Mutations in a nanobody directed at an HGH1 homolog

The target was the protein HGH1 homolog of Rhagoletis pomonella, possibly a single domain of it.

Target sequence: MANAETSEDAHTATIKELITFMHPTQRLDLKAVALTHVLSLTGSEEGKKAILTLDDVLVALFNLTNDDNHTVAKDAILSLINLSAEGEGAIRVYETAKSLIPVRRYFYIFA

Starting nanobody, numbered sequentially rather than by an antibody scheme: QVQLVESGGGLVQAGASLRLSCAASGSISTDGPSLLGWYRQAPGKQRELVAAIFSASGRTNYADSVKGRFTISRDRAKNMVYLQMNSLKPEDTAVYYCNFNAFGGSEEYESWGQGTQVTVSS

Predicted structure:
Amino acid sequence: MANAETSEDAHTATIKELITFMHPTQRLDLKAVALTHVLSLTGSEEGKKAILTLDDVLVALFNLTNDDNHTVAKDAILSLINLSAEGEGAIRVYETAKSLIPVRRYFYIFA
Amino acid sequence: QVQLVESGGGLVQAGASLRLSCAASGSISTDGPSLLGWYRQAPGKQRELVAAIFSASGRTNYADSVKGRFTISRDRAKNMVYLQMNSLKPEDTAVYYCNFNAFGGSEEYESWGQGTQVTVSS
């Protein structure tokens, strides 16, 4: 059996490949396929840990929550829910969400 | 630029097997992520994804209609992608296309083959 460190490294390489296909302007079938695999990875502790070490994945998931395709948006939301199920994940997801709010939008909300 | 050539199509009876091959030629940048896929288009229908394989991880994805019957695989040394099609049904009749996508941010390298006909008779 592969040890935990070896499994995390394998997941990291996989995740870096999947991110390439997760841009919001990506062809629907490609981002849907990539997102299916990301969602699957959020179902294991090793997969979640690997995702949480990569800021780019969390940003990609947040961007896809607003996707025009409802299935893509739903799978992105489900992935984030799974990632925030524990305290460390919740903090990282919250910090990422906060970093994506632009200063101009913040001003309009309170003006 | 990558050129893709499919082969292995034909006319078979239901229940038979076929193996499709896709030969890639030309200068391929394999340093970045790429996705190889098989699509099919039946008469009067839209082209649909059948199977895909991510080049680095080897992860695969299949249409629900072919799960358990079709297997995508890759021979990196020969620049070949295969689709093993078992337990063929008349509903699998279509032109099958190989597709290659390689990405680097906003830059895309996408190629399609010319297609190979698969016909499954009852």

All structures and effects described here were predicted by computation and, however plausible, have not been verified by experiment.

The first design put lysine in place of Phe54 and glutamine in place of Arg59, both in the binder's CDR2. Neither original residue had known partners, since the starting nanobody could not be placed reliably on the target. The predicted outcome was a loss of affinity. The mutant's position was equally uncertain, leaving no contacts to explain the loss.

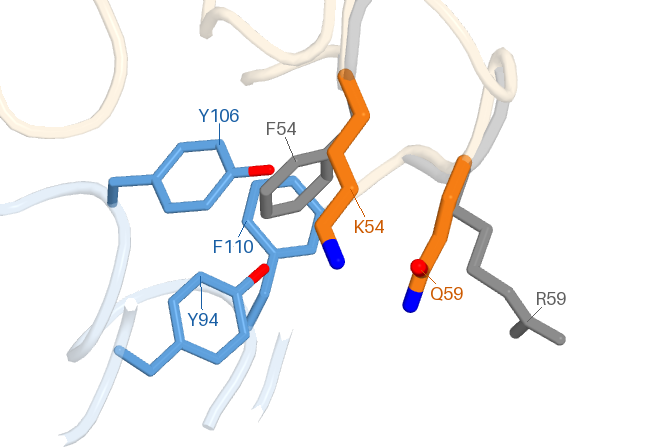
Lys54 and Gln59 with target Tyr94, Tyr106 and Phe110, the old binder overlaid on the new pose; old side chains are gray, new ones orange and target residues blue. In every panel, a dashed line is a polar contact in that particular model; the discussion ignores those that don't recur across predictions.

Next came histidine in place of Arg59 and valine in place of CDR2's Asn61, whose partners were also unknown. The model classed the pair as affinity-reducing. No dependable binding mode emerged, and the starting sequence remained the current lead.

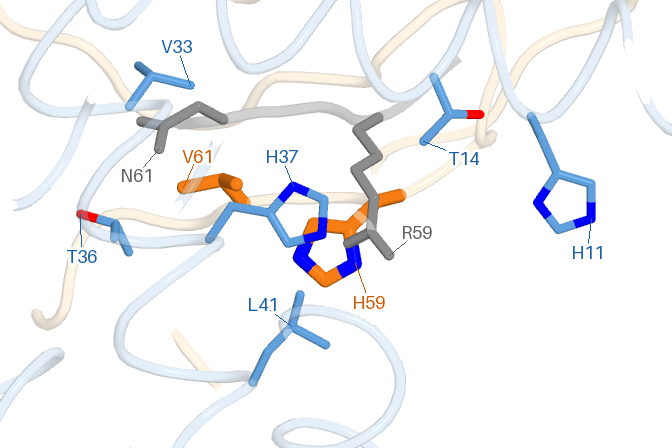
His59 and Val61 with target His11, Thr14, Val33, Thr36, His37 and Leu41.

Given leucine in place of both Phe54 and Asn61, the binder was predicted to bind worse. Its orientation stayed unresolved, and the two effects could not be separated.

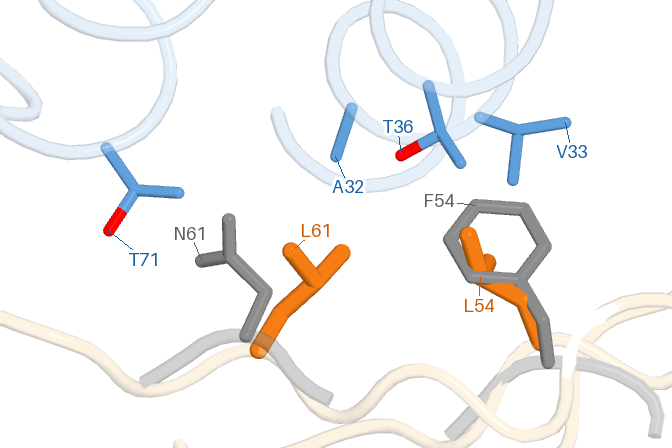
Leu54 and Leu61 with target Ala32, Val33, Thr36 and Thr71, the old binder overlaid on the new pose.

With leucine in place of Phe54 alone, computed affinity moved downward. Although no contacts could be trusted, this suggested that a smaller aliphatic group was a poor substitute for the aromatic ring.

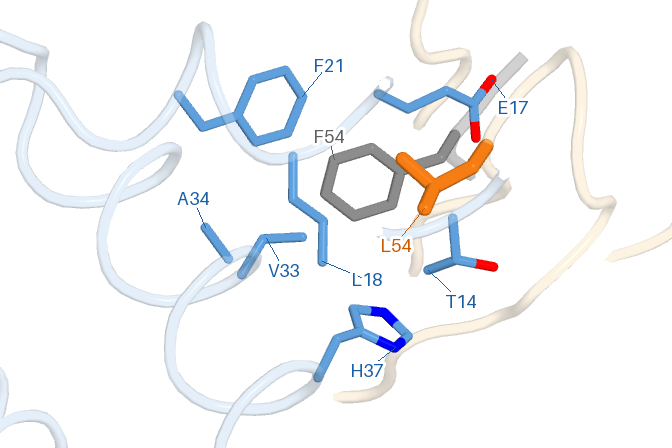
Leu54 with target Thr14, Glu17, Leu18, Phe21, Val33, Ala34 and His37.

Isoleucine in place of Pro33, a CDR1 residue with no established contacts, was expected to weaken the complex. The binder still lacked a clear placement. Proline restricts the backbone, so its removal may have loosened the loop.

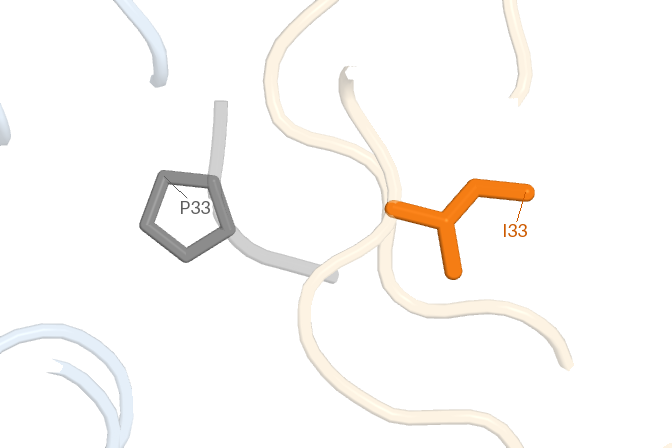
Ile33, the old binder overlaid on the new pose, with no target residue near enough to draw.

Another design combined isoleucine in place of Leu35 in CDR1 with aspartate in place of Ser106 in CDR3, neither previously having defined partners. A gain of affinity was predicted, and this became the current lead. The binder now adopted a credible pose, with Ile35 against target Phe21 and Leu30, while Asp106 made no consistent contact. Isoleucine's branching may have suited that hydrophobic patch, but neither mutation was tested alone.

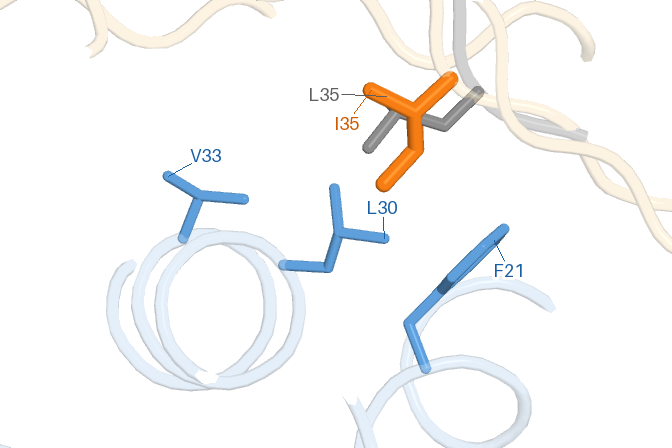
Ile35 with target Phe21, Leu30 and Val33.

Glycine was then tried in place of CDR3's Asn101, which had hydrogen-bonded to target Arg27 and rested against Leu30. The prediction marked this mutation as affinity-reducing, and the pose became uncertain. Glycine probably cost both a useful side chain and some loop rigidity.

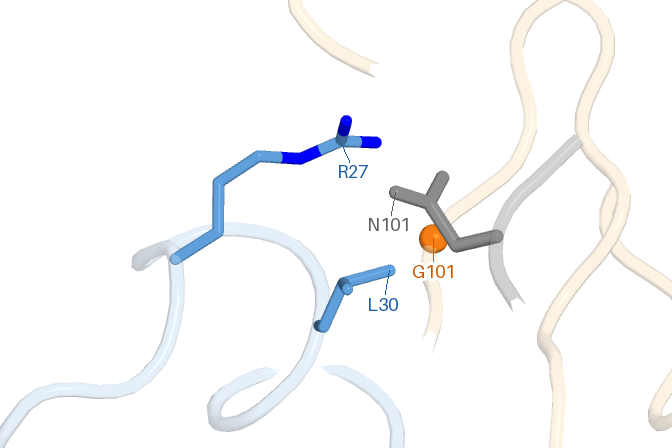
Gly101 with target Arg27 and Leu30.

Histidine in place of Phe103 was paired with tyrosine in place of Glu110, both in CDR3. The phenylalanine had lain against target Thr20 and Phe21, and the glutamate had formed a salt bridge with Arg27. This design was expected to bind far worse, and it had no reliable placement. Losing the charge opposite Arg27 was a plausible cause, though histidine could have contributed.

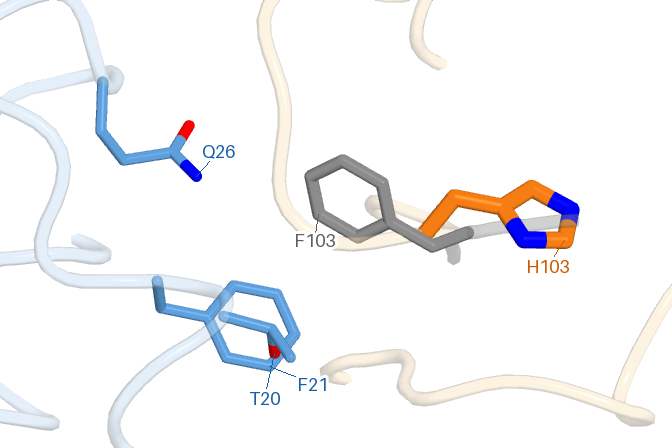
His103 with target Thr20, Phe21 and Gln26.

Tryptophan in place of Phe54 accompanied methionine in place of Ser57 in CDR2. Phe54 had nestled among target Glu17, Leu18, Phe21, Val33, Ala34 and His37, while Ser57 had touched Thr14 and hydrogen-bonded to Glu17 through backbone and side chain. Modelled affinity fell steeply, and the defined pose disappeared. Tryptophan may have overfilled a snug site, although methionine's share was unknown.

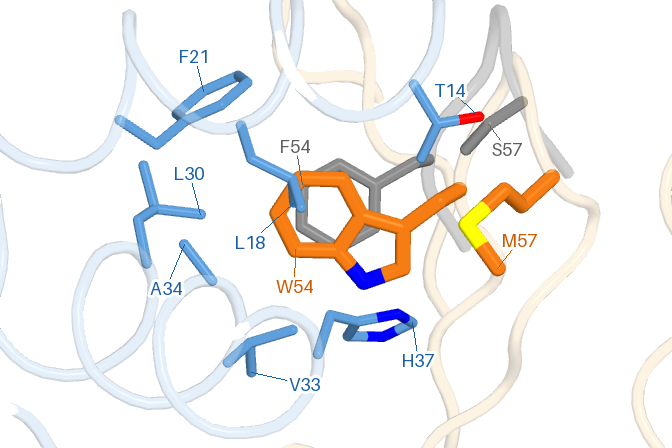
Trp54 and Met57 with target Thr14, Leu18, Phe21, Leu30, Val33, Ala34 and His37.

Isoleucine in place of Ser57 probed that contact with target Thr14 and Glu17 by itself. It was predicted to weaken the complex. Ile57 still touched Thr14 but no longer bonded to Glu17, and the backbone bond from binder Ala56 to Glu17 gave way to one from Ser34. Branching close to the backbone may have disturbed this turn.

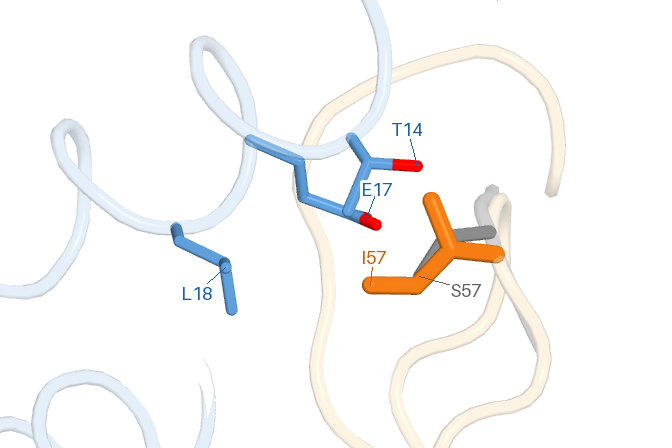
Ile57 with target Thr14, Glu17 and Leu18.

The following design carried serine in place of Asn61 and isoleucine in place of Phe103. Asn61 had touched target Val33 and hydrogen-bonded to His37, and Phe103 had covered Thr20 and Phe21. The predicted outcome was essentially no change in affinity, and the current lead stood. Both replacements kept those partners, which probably explained the tolerance. Elsewhere, binder Arg59 gained a hydrogen bond to His37 and Asn101 lost its bond to Arg27.

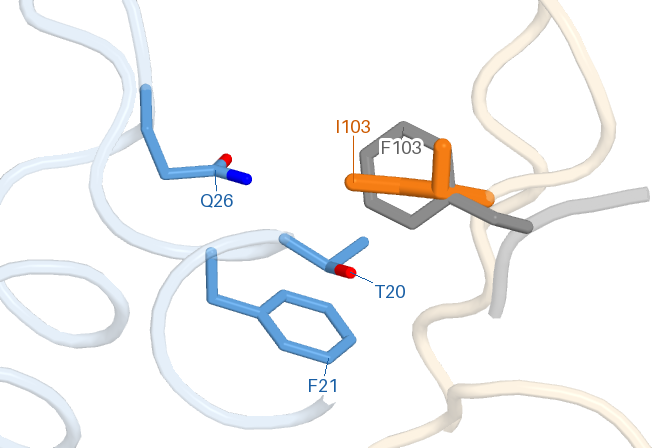
Ile103 with target Thr20, Phe21 and Gln26.

Arginine in place of Phe103 and aspartate in place of Glu110 revisited the contacts with target Thr20, Phe21 and Arg27. The model rated the pair affinity-enhancing, making this the current lead. Arg103 lay along Thr20 and His23 and hydrogen-bonded to His23 and Gln26. Asp110 preserved the salt bridge, and binder Asn101 switched its hydrogen bond from Arg27 to Gln26. Arginine's long stem and polar tip seemed suited to a site where helix met polar loop, but the shorter acid may also have helped.

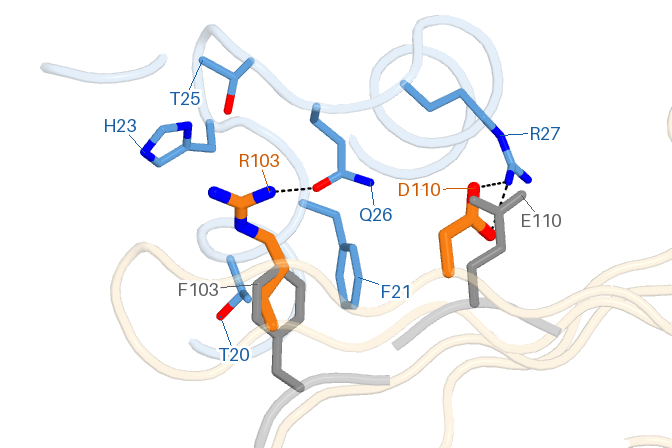
Arg103 and Asp110 with target Thr20, Phe21, His23, Thr25, Gln26 and Arg27.

Given tyrosine in place of Ser57, which still contacted target Thr14 and Glu17, the binder was expected to bind about as well as before. Tyr57 gave up both partners and leaned on Ala13, and it was not kept. The new packing may have compensated; in any case, lost Glu17 bonds alone seemed insufficient to explain the earlier isoleucine result.

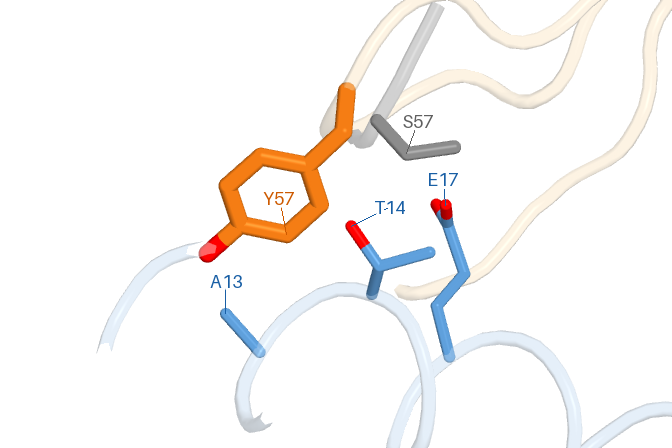
Tyr57 with target Ala13, Thr14 and Glu17.

Asparagine in place of Arg59 was combined with leucine in place of Asn61. Arg59 had rested on target Thr14 and His37, and Asn61 on Val33. Computed affinity dropped sharply. Asn59 hydrogen-bonded to Thr14 and touched His37, and Leu61 retained Val33. However, binder Phe54 lost contact with Ala34, and Asn101 and Arg103 lost their bonds to Gln26. The whole binder may have shifted, through either mutation or both.

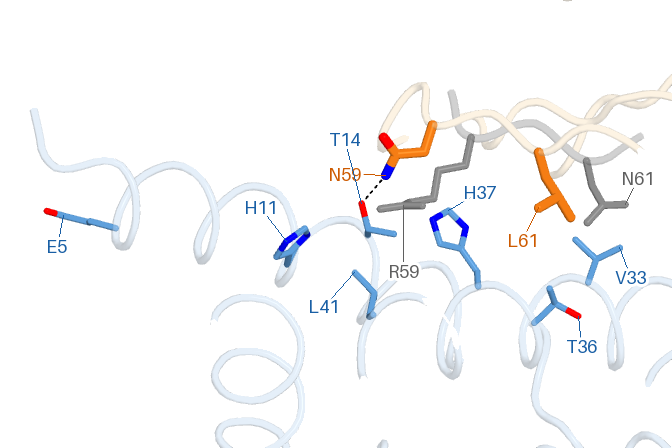
Asn59 and Leu61 with target Glu5, His11, Thr14, Val33, Thr36, His37 and Leu41.

Leucine in place of Arg59 altered only the side chain facing target Thr14 and His37. It was expected to strengthen the complex, and the design became the current lead. Leu59 kept both partners and also reached Leu18. This surface apparently preferred a nonpolar side chain to a charged one.

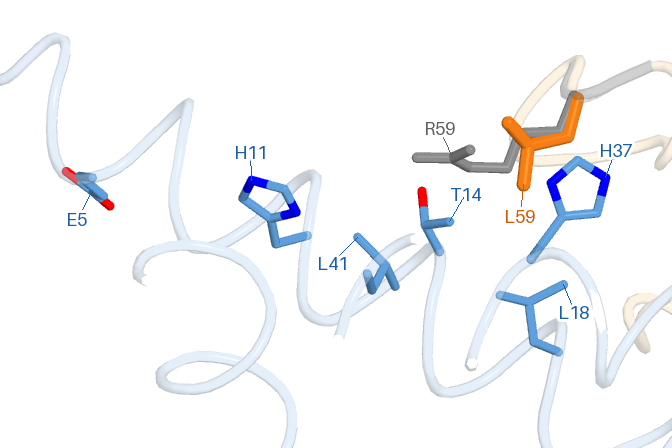
Leu59 with target Glu5, His11, Thr14, Leu18, His37 and Leu41.

Valine in place of Leu59 shortened the residue spanning target Thr14, Leu18 and His37. A loss of affinity was predicted. Val59 touched only His37, while binder Phe54 lost His37, and Arg103 lost its contact with Phe21 and its bond to His23. Reach therefore seemed to matter as well as hydrophobicity.

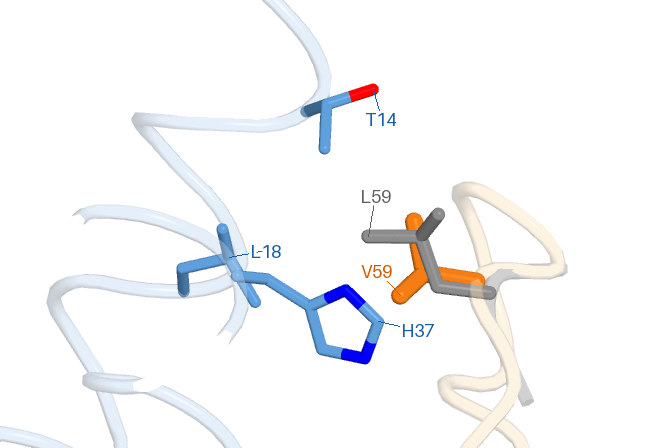
Val59 with target Thr14, Leu18 and His37.

The best design overall carried Ile35, Leu59, Arg103, Asp106 and Asp110. It had a confidently modelled interface and was predicted to bind far better than the starting nanobody.

Final sequence: QVQLVESGGGLVQAGASLRLSCAASGSISTDGPSILGWYRQAPGKQRELVAAIFSASGLTNYADSVKGRFTISRDRAKNMVYLQMNSLKPEDTAVYYCNFNARGGDEEYDSWGQGTQVTVSS

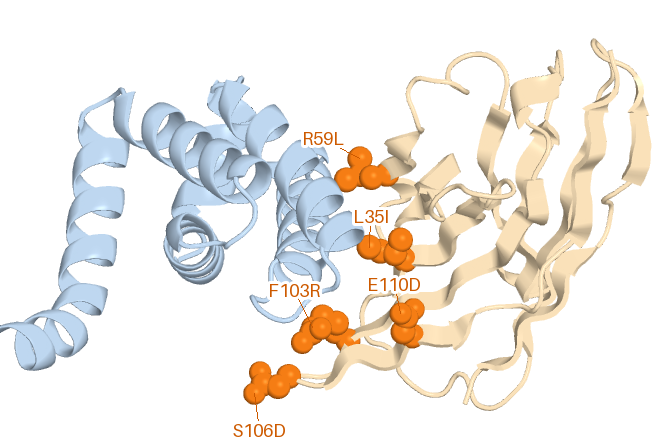
The whole final complex, with the target pale blue, the binder pale orange and the side chains differing from the start as orange spheres.

On the target's helical face, the predictions favored closely fitted nonpolar side chains: binder Phe54 amid Leu18, Phe21, Val33 and Ala34, Ile35 against Phe21 and Leu30, Pro33 beside Thr20 and Phe21, and Leu59 across Thr14, Leu18 and His37. At the margins, binder residues 55 to 57 hydrogen-bonded to target Glu17, and a small polar residue sufficed at 61, beside Val33.

Along the target's loop from His23 to Arg27, they favored polar and charged partners. These were an acid at binder position 110 opposite Arg27, Asn101 at Gln26, and Arg103 reaching His23, Thr25 and Gln26. Binder Tyr39, Asn99, Asp106 and Glu108 added hydrogen bonds to this region in the final model.

The predictions argued against leucine at binder position 54, isoleucine at 33 or 57, valine at 59 and glycine at 101. On the less certain evidence of paired mutations, they also disfavored lysine or tryptophan at 54, asparagine at 59, leucine at 61 and removal of the acid at 110.